# Side-chain substitutions at a minibinder interface with a reductase-activating protein

A methionine in a loop of the target, the anaerobic ribonucleoside-triphosphate reductase-activating protein, lies against two helices of the 64-residue minibinder examined here. All structures and binding outcomes are computed, not measured.

Target sequence: MNVVNIIECSMVDGPGIRTTVFCSGCPHHCVGCQNKSVWSPAKGEPLTNDTIESILSSIEPNHITGVTLCGGEPLAPYNIDGMYSIICAIRERFGNTKTIWVYTGYLFEEVPDHIKDSVDYIMDGKYEKDNPTKKPFRGSDNQRMFKKVAGGWVQVD

Starting binder sequence: MSRYDLYRSPTKESIAMQIRLALGVVEEAAESEDLDIEDLIETIKIARKKLKKLEKALRKLAKQ

Co-folded model of the target and the binder:
Amino acid sequence: MNVVNIIECSMVDGPGIRTTVFCSGCPHHCVGCQNKSVWSPAKGEPLTNDTIESILSSIEPNHITGVTLCGGEPLAPYNIDGMYSIICAIRERFGNTKTIWVYTGYLFEEVPDHIKDSVDYIMDGKYEKDNPTKKPFRGSDNQRMFKKVAGGWVQVD
Amino acid sequence: MSRYDLYRSPTKESIAMQIRLALGVVEEAAESEDLDIEDLIETIKIARKKLKKLEKALRKLAKQ
Repeated sequence: MNVVNIIECSMVDGPGIRTTVFCSGCPHHCVGCQNKSVWSPAKGEPLTNDTIESILSSIEPNHITGVTLCGGEPLAPYNIDGMYSIICAIRERFGNTKTIWVYTGYLFEEVPDHIKDSVDYIMDGKYEKDNPTKKPFRGSDNQRMFKKVAGGWVQVD
Repeated sequence: MSRYDLYRSPTKESIAMQIRLALGVVEEAAESEDLDIEDLIETIKIARKKLKKLEKALRKLAKQ
């Protein structure tokens, strides 16, 4: 997995103040995507242990709510293992005191159980340029927000 | 579309949403039952920096 950017102190990529991890590589190729330059999984730099440590350090302060996993496609076959390594490192260091938000162009029903079992929020669905929205945190109205609750998951909006 | 795209092509509607989200974070921090002075200071600092960038973006749109 390659990382294109790590954005600290984002107020717009999920609840609270978050570090956003932006990977490369996307198989979806949505019409109207403004991020075509990161469709290739070869863009950016390889995920290393130093990269993971920098992510962990960025969310350590009490006022930082957690991490947002974003990019191209975080759950693509060539990204999912790297994303799971980040998730496991967060859970090992912080337990459940930091929340993990995942953007995916896949449907919620397609998300693997080991990802669902280890994250707090999933925003699903491909971008649809002809389906505008006023809902926060998404680009088109088809995209759904799921929140992990006791005993499972609920669609929030 | 990834979330990253929404910041690279700002419209007045996108900027307005970002203002709402930043102010919402500050409001939640101030309403916390377990107030921490240092957390509130850091939240305010981050929001001020964000709002300053959003003001600059609005000024740029106003000149178009």

That methionine, target Met11, meets binder Val25 in helix 2 and binder Ile46, Ala47 and Lys50 in helix 3. The binder's N-terminus and helix 1 occupy a more polar region around target Asp13, Gln34 and Asn35. Each candidate carries substitutions in the best binder so far, called the parent, and is compared with it.

## Helix 1 and the flanking helices

The predicted interface for Asp5Glu/Pro10Ala/Ile46Val is far worse than that of the parent. In the parent, binder Asp5 hydrogen-bonds to the backbone of target Asn35, binder loop residue Pro10 has no stable contact, and binder Ile46 covers target Cys9, Met11 and Ile17. The candidate cannot be placed reliably on the target. Valine may underfill the nonpolar patch, but no single substitution can be blamed.

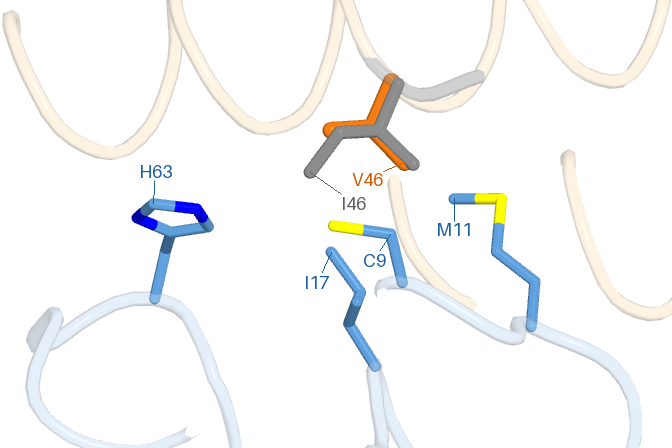
Ile46Val is overlaid on the parent's pose near target Cys9, Met11 and Ile17, with the old side chain gray, the new one orange and target residues blue. Dashes in these pictures mark polar contacts in a single prediction; only those that persist from model to model count as bonds in the text.

When Tyr4Glu/Met17Leu/Glu42Leu is modeled, the complex is strongly destabilized. Binder position 4 keeps target Phe22 but loses target Ile7, and leucine at 17 gives up the helix 2 contact with target Pro136. Leucine at 42 still meets target His63. The lost packing and a new charge beside an aromatic ring are both plausible costs.

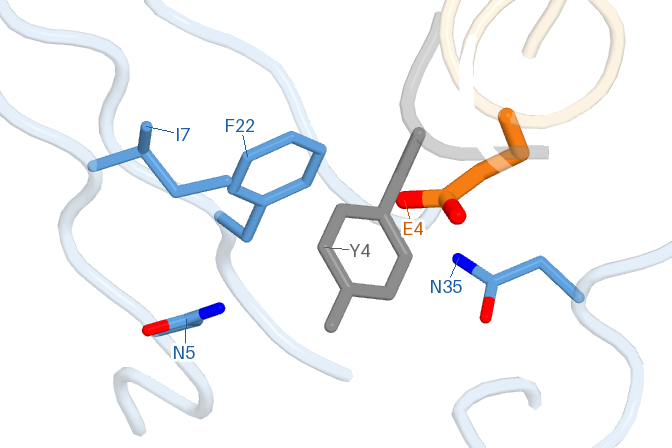
Tyr4Glu is shown with target Asn5, Ile7, Phe22 and Asn35.

Tyr4Leu/Ile46Leu/Lys50Met appears detrimental to predicted binding. Binder Leu4 retains target Phe22 and trades target Ile7 for Asn35, while binder Leu46 no longer reaches target Met11. New contacts from binder Met50 to target Val12 and from binder Met17 to target Lys134 evidently do not compensate.

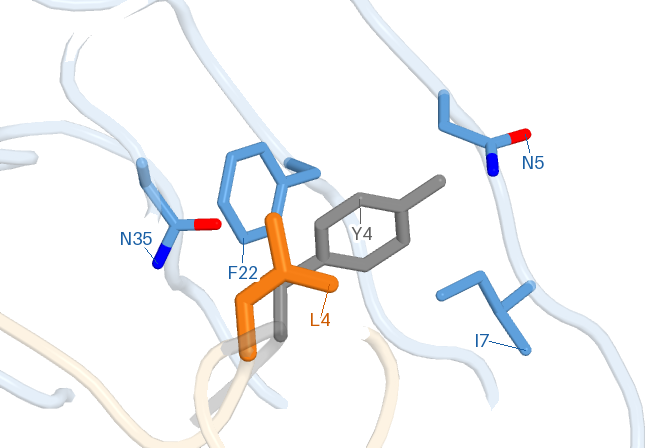
Tyr4Leu is shown with target Asn5, Ile7, Phe22 and Asn35.

For Tyr4Ser, predicted binding holds steady. Serine loses target Ile7, stays against target Phe22 and forms a hydrogen bond to target Asp13. This bond may offset the missing ring, which suggests that position 4 need not be aromatic. The starting design remains the parent.

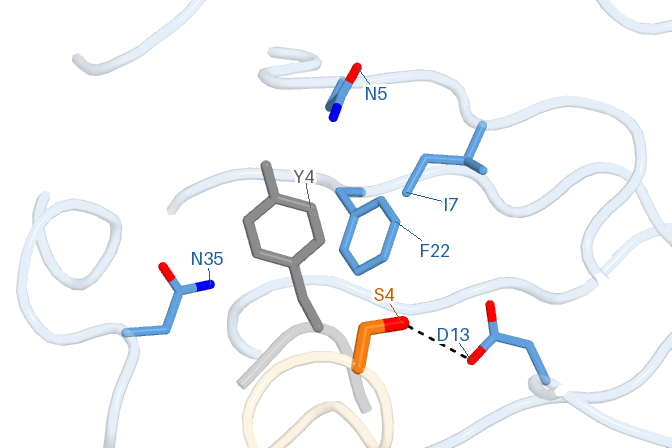
Tyr4Ser is shown with target Ile7, Asp13, Phe22 and Asn35.

## Helix 2 and the N-terminal segment

The Glu13Pro candidate is expected to bind more tightly than the parent, and it becomes the new parent. Neither residue has a lasting target contact from this position early in helix 2. Elsewhere, binder Ala22 gains target Met11, the backbone of binder Asp34 bonds to target Asn62, and binder Arg3 loses target Phe137. Proline restricts the backbone and is often tolerated at the start of a helix, so it may act indirectly on how the helices sit.

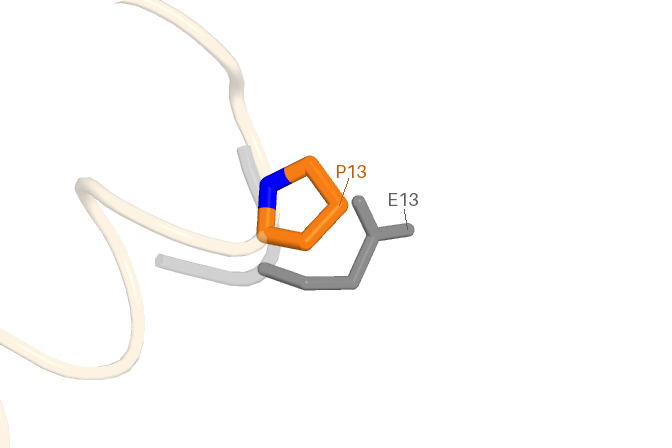
Glu13Pro is shown with no target residue near enough to be drawn.

The modeled interface for Arg3Pro/Asp5Glu/Leu6Val is far worse than that of the parent. These helix 1 positions lose their respective contacts with target Tyr103, Gln34 and Gly139. The binder adopts a different pose, in which its Glu5 and Val6 only graze the surface around target Asn5. Proline lacks a backbone NH and may suit this polar region poorly, although its effect is not isolated.

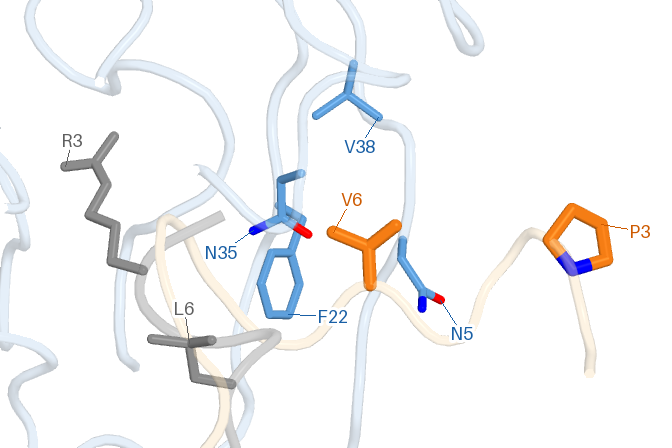
Arg3Pro and Leu6Val are shown near target Asn5, Phe22, Asn35 and Val38, with the parent overlaid on the new pose.

When Val25Ala is modeled, the complex is severely destabilized. In the parent, this helix 2 valine fits against target Met11, Gly16 and Ile17, whereas alanine yields no dependable pose. As the only change, the loss of two methyl groups accounts for the result, probably by leaving a gap in the hydrophobic packing.

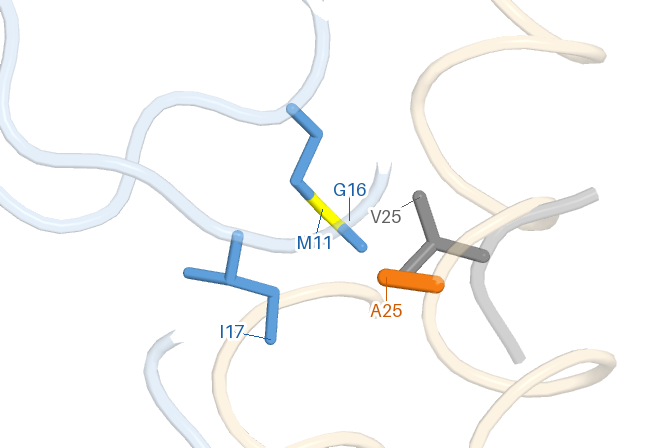
Val25Ala is overlaid on the parent's pose beside target Met11, Gly16 and Ile17.

Arg3Gly/Tyr4Ser/Leu40Val appears harmful to computed binding. Binder positions 3 and 4 lose target Tyr103 and Phe22, respectively, while position 40 in helix 3 has no consistent contact before or after. The pose shifts, and binder Tyr7 leaves target Val12 and Phe137 for Phe22, giving up a hydrogen bond to the target backbone. This displacement may contribute to the decline.

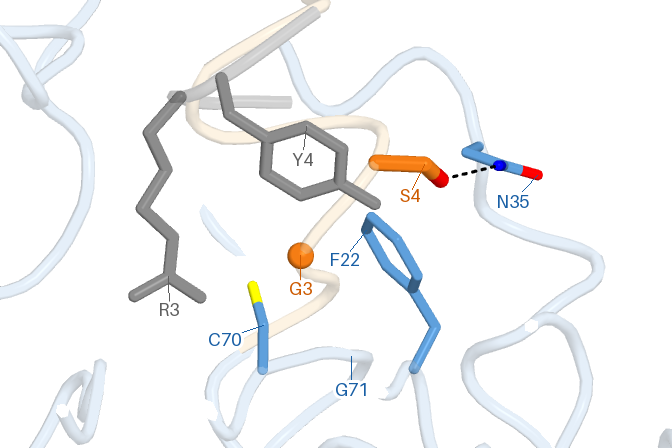
Arg3Gly and Tyr4Ser are shown near target Phe22, Asn35, Cys70 and Gly71, with the parent overlaid on the new pose.

For Arg3Gly/Ser14Asn/Leu35Gln, predicted binding improves, and all three substitutions are carried forward. The contacts do not explain the gain. Binder Gly3 only brushes target Asp13 and Tyr103, binder Asn14 in helix 2 has no regular partner, and binder loop residue Gln35 touches target Asn62 more lightly than leucine does. Some packing is also lost elsewhere, including that of binder Ala47 on target Met11. Arginine at position 3 is at least dispensable in this combination.

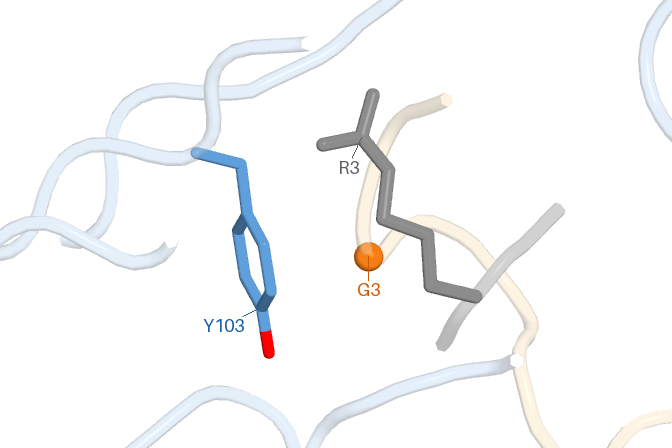
Arg3Gly is shown beside target Tyr103, with the parent overlaid on the new pose.

## The target loop around Met11 and Asp13

The Asp5Glu candidate is expected to bind about as well as the parent and is not retained. Aspartate only skims target Gln34, whereas the longer glutamate reaches target Ile7 and Val12. Its carboxylate also approaches that of target Asp13, so repulsion may cancel the added packing. Binder Tyr4 meanwhile moves from target Ile7 to Asn35.

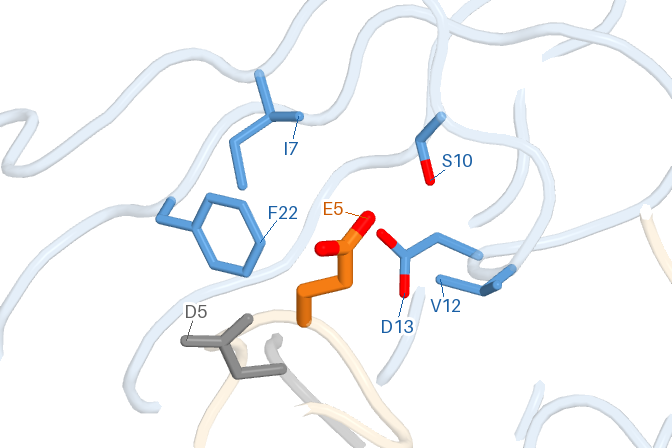
Asp5Glu is shown with target Ile7, Ser10, Val12, Asp13 and Phe22.

The computed interface for Gly3Arg/Ala22Glu/Asp39Glu is far worse than that of the parent, and no reliable binding mode emerges. In the parent, binder Ala22 rests on target Met11 and binder Asp39 hydrogen-bonds to target Asn62. Earlier parents accommodate arginine at 3, so the likelier causes are a bulky charge against the methionine or altered hydrogen-bond geometry at 39. Neither is tested alone.

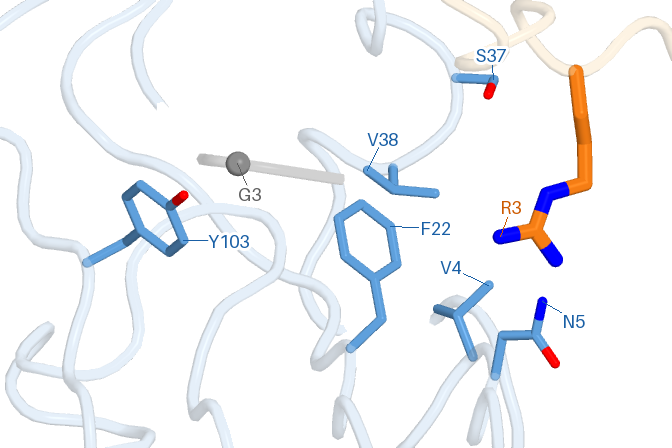
Gly3Arg is overlaid on the parent's pose near target Asn5, Phe22, Val38 and Tyr103.

When Arg8Val/Val25Leu/Glu42Phe is modeled, the complex is greatly destabilized and its arrangement becomes uncertain. In the parent, binder Arg8 lightly touches target Gln34 and binder Glu42 lies against target His63. Leucine may fit poorly where valine meets target Met11, Gly16 and Ile17. Together with the alanine result, this suggests a narrow size preference at 25, though the other substitutions may contribute.

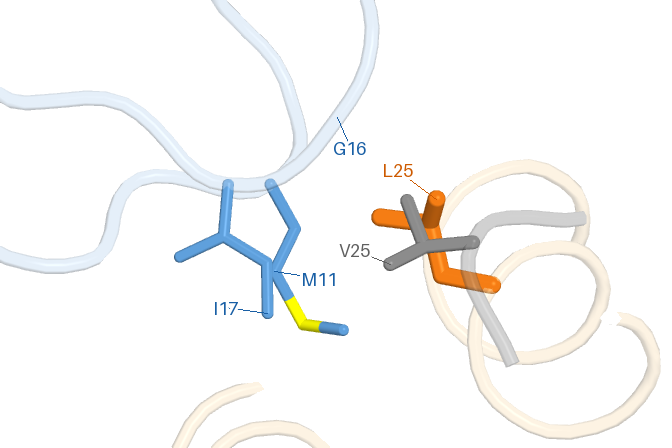
Val25Leu is shown with target Met11, Gly16 and Ile17.

## The N-terminus and the target loop around Phe137

Met1Glu/Arg8Gln/Leu21Val appears detrimental to modeled binding. Binder position 1 moves from target Tyr127 to Asn35, and position 8 loses its light contact with target Gln34. The shorter valine at 21 in helix 2 keeps target Phe137 but no longer spans to target Val12. Binder Tyr7 gains target Arg138 but loses its hydrogen bond to the backbone of target Phe137, so the cost may be spread over several positions.

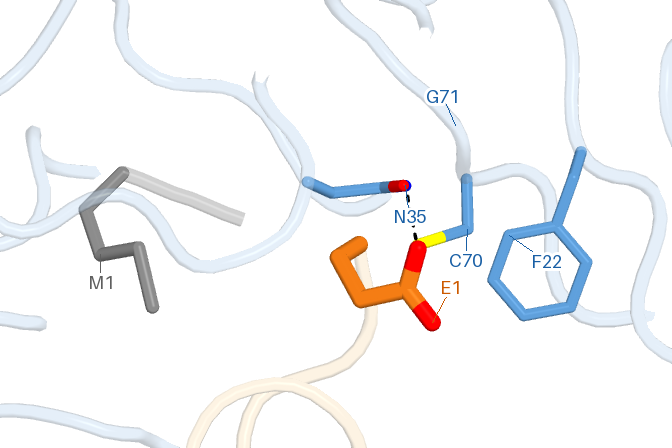
Met1Glu is shown near target Phe22, Asn35, Cys70 and Gly71, with the parent overlaid on the new pose.

For Ser2His/Gly3Tyr/Leu21Ile, predicted binding deteriorates. Tyrosine at 3 gains target Val12 and Asp13, but histidine at 2 does not reproduce serine's close fit against target Phe22 and Cys70. Isoleucine at 21, like valine, loses target Val12, and binder Ala22 leaves target Met11. Leucine may bridge this surface better than either beta-branched residue.

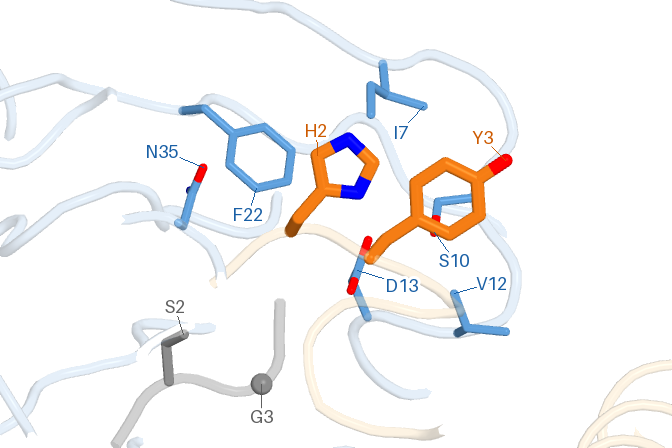
Gly3Tyr and Ser2His are shown near target Ile7, Val12, Asp13 and Phe22, with the parent overlaid on the new pose.

The Tyr4Ser/Asp5Glu/Leu6Val candidate is expected to bind more tightly than the parent and replaces it. Binder Ser4 hydrogen-bonds to target Asp13 through both side chain and backbone. Binder Glu5 takes over the tyrosine's contact with target Phe22 and bonds to target Asn35, while binder Val6 keeps target Gly139 and releases Arg138. New hydrogen bonds also join the backbone of binder Met1 to target Gly139 and Gln143, and that of binder Gly3 to target Tyr103.

Tyr4Ser and Asp5Glu are each neutral alone in earlier parents, so the substitutions may cooperate. Removing the ring plausibly makes room for glutamate and lets the main chain settle against polar target groups.

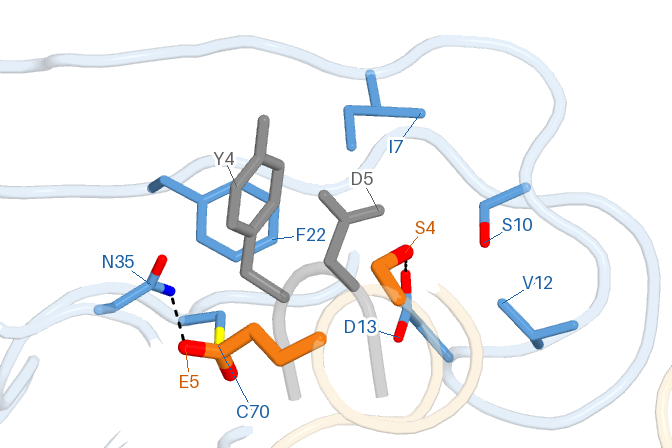
Tyr4Ser and Asp5Glu are shown near target Ile7, Asp13, Phe22 and Asn35, with the previous parent overlaid on the new pose.

The predicted interface for Ser2Ile/Glu5Leu/Val6Asp is worse than that of the parent. Isoleucine at 2 sits more loosely on target Tyr103, leucine at 5 loses target Phe22 and the hydrogen bond to target Asn35, and aspartate at 6 leaves target Gly139. The pose shifts, and binder Met1 loses target Gln34, Tyr127 and Gly139. Added packing from helices 2 and 3 apparently cannot replace this network.

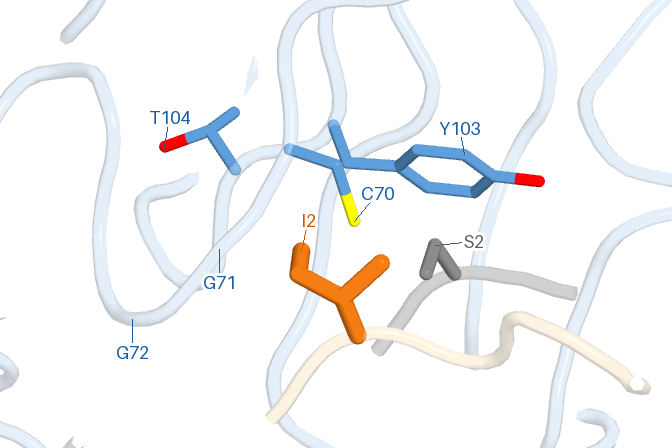
Ser2Ile is shown near target Cys70, Gly71, Tyr103 and Thr104, with the parent overlaid on the new pose.

## The edge at target Asn62 and His63

When Gln35Met is modeled, the stability of the complex is essentially unaffected, and the parent is kept. Methionine in this binder loop rests against target His63, which glutamine only brushes, but binder Leu21 loses target Pro136. The two changes may balance.

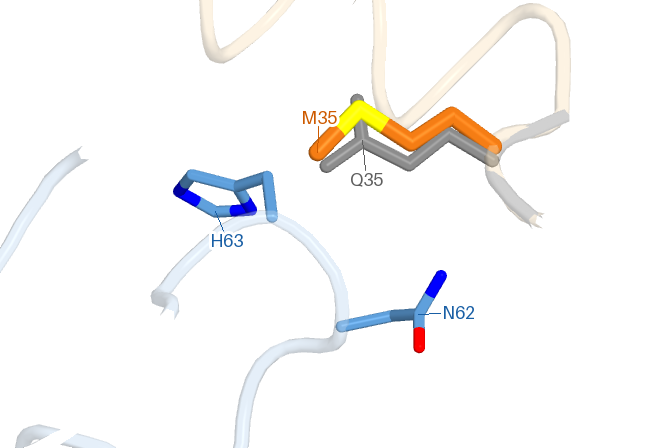
Gln35Met is shown with target Asn62 and His63.

## The interface as a whole

The best design carries Arg3Gly/Tyr4Ser/Asp5Glu/Leu6Val/Glu13Pro/Ser14Asn/Leu35Gln. Its interface is modeled with confidence, and its predicted binding is far better than that of the starting design.

Final binder sequence: MSGSEVYRSPTKPNIAMQIRLALGVVEEAAESEDQDIEDLIETIKIARKKLKKLEKALRKLAKQ

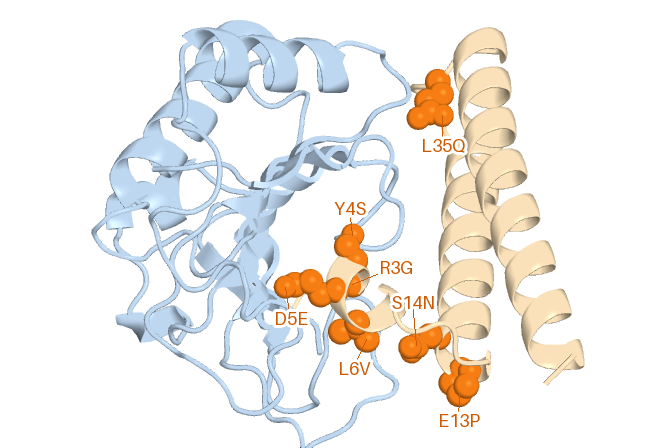
The final complex is shown with the target pale blue, the binder pale orange and the side chains that differ from the start as orange spheres.

The predictions favor a closely fitted nonpolar center, with binder Ala22, Val25 and Ile46 on the patch around target Met11, and binder Leu21 bridging target Val12 and Phe137. The evidence is most direct for valine at 25, since the other positions change only in combinations. Binder Tyr7 adds a hydrogen bond to the backbone of target Phe137, and binder Asp39 one to target Asn62.

At the binder's N-terminus, the predictions favor Met1 followed by small residues (Ser2, Gly3 and Ser4), which allow backbone hydrogen bonds to target Asp13, Tyr103 and the loop around Phe137. Binder Glu5 and Val6 suit this arrangement in combination with Ser4, and proline at 13 helps without a direct contact.

The predictions disfavor alanine at binder position 25. Less certainly, they also argue against leucine at 25, beta-branched residues at 21, glutamate at 4 or 22, proline at 3 and bulky residues at 2.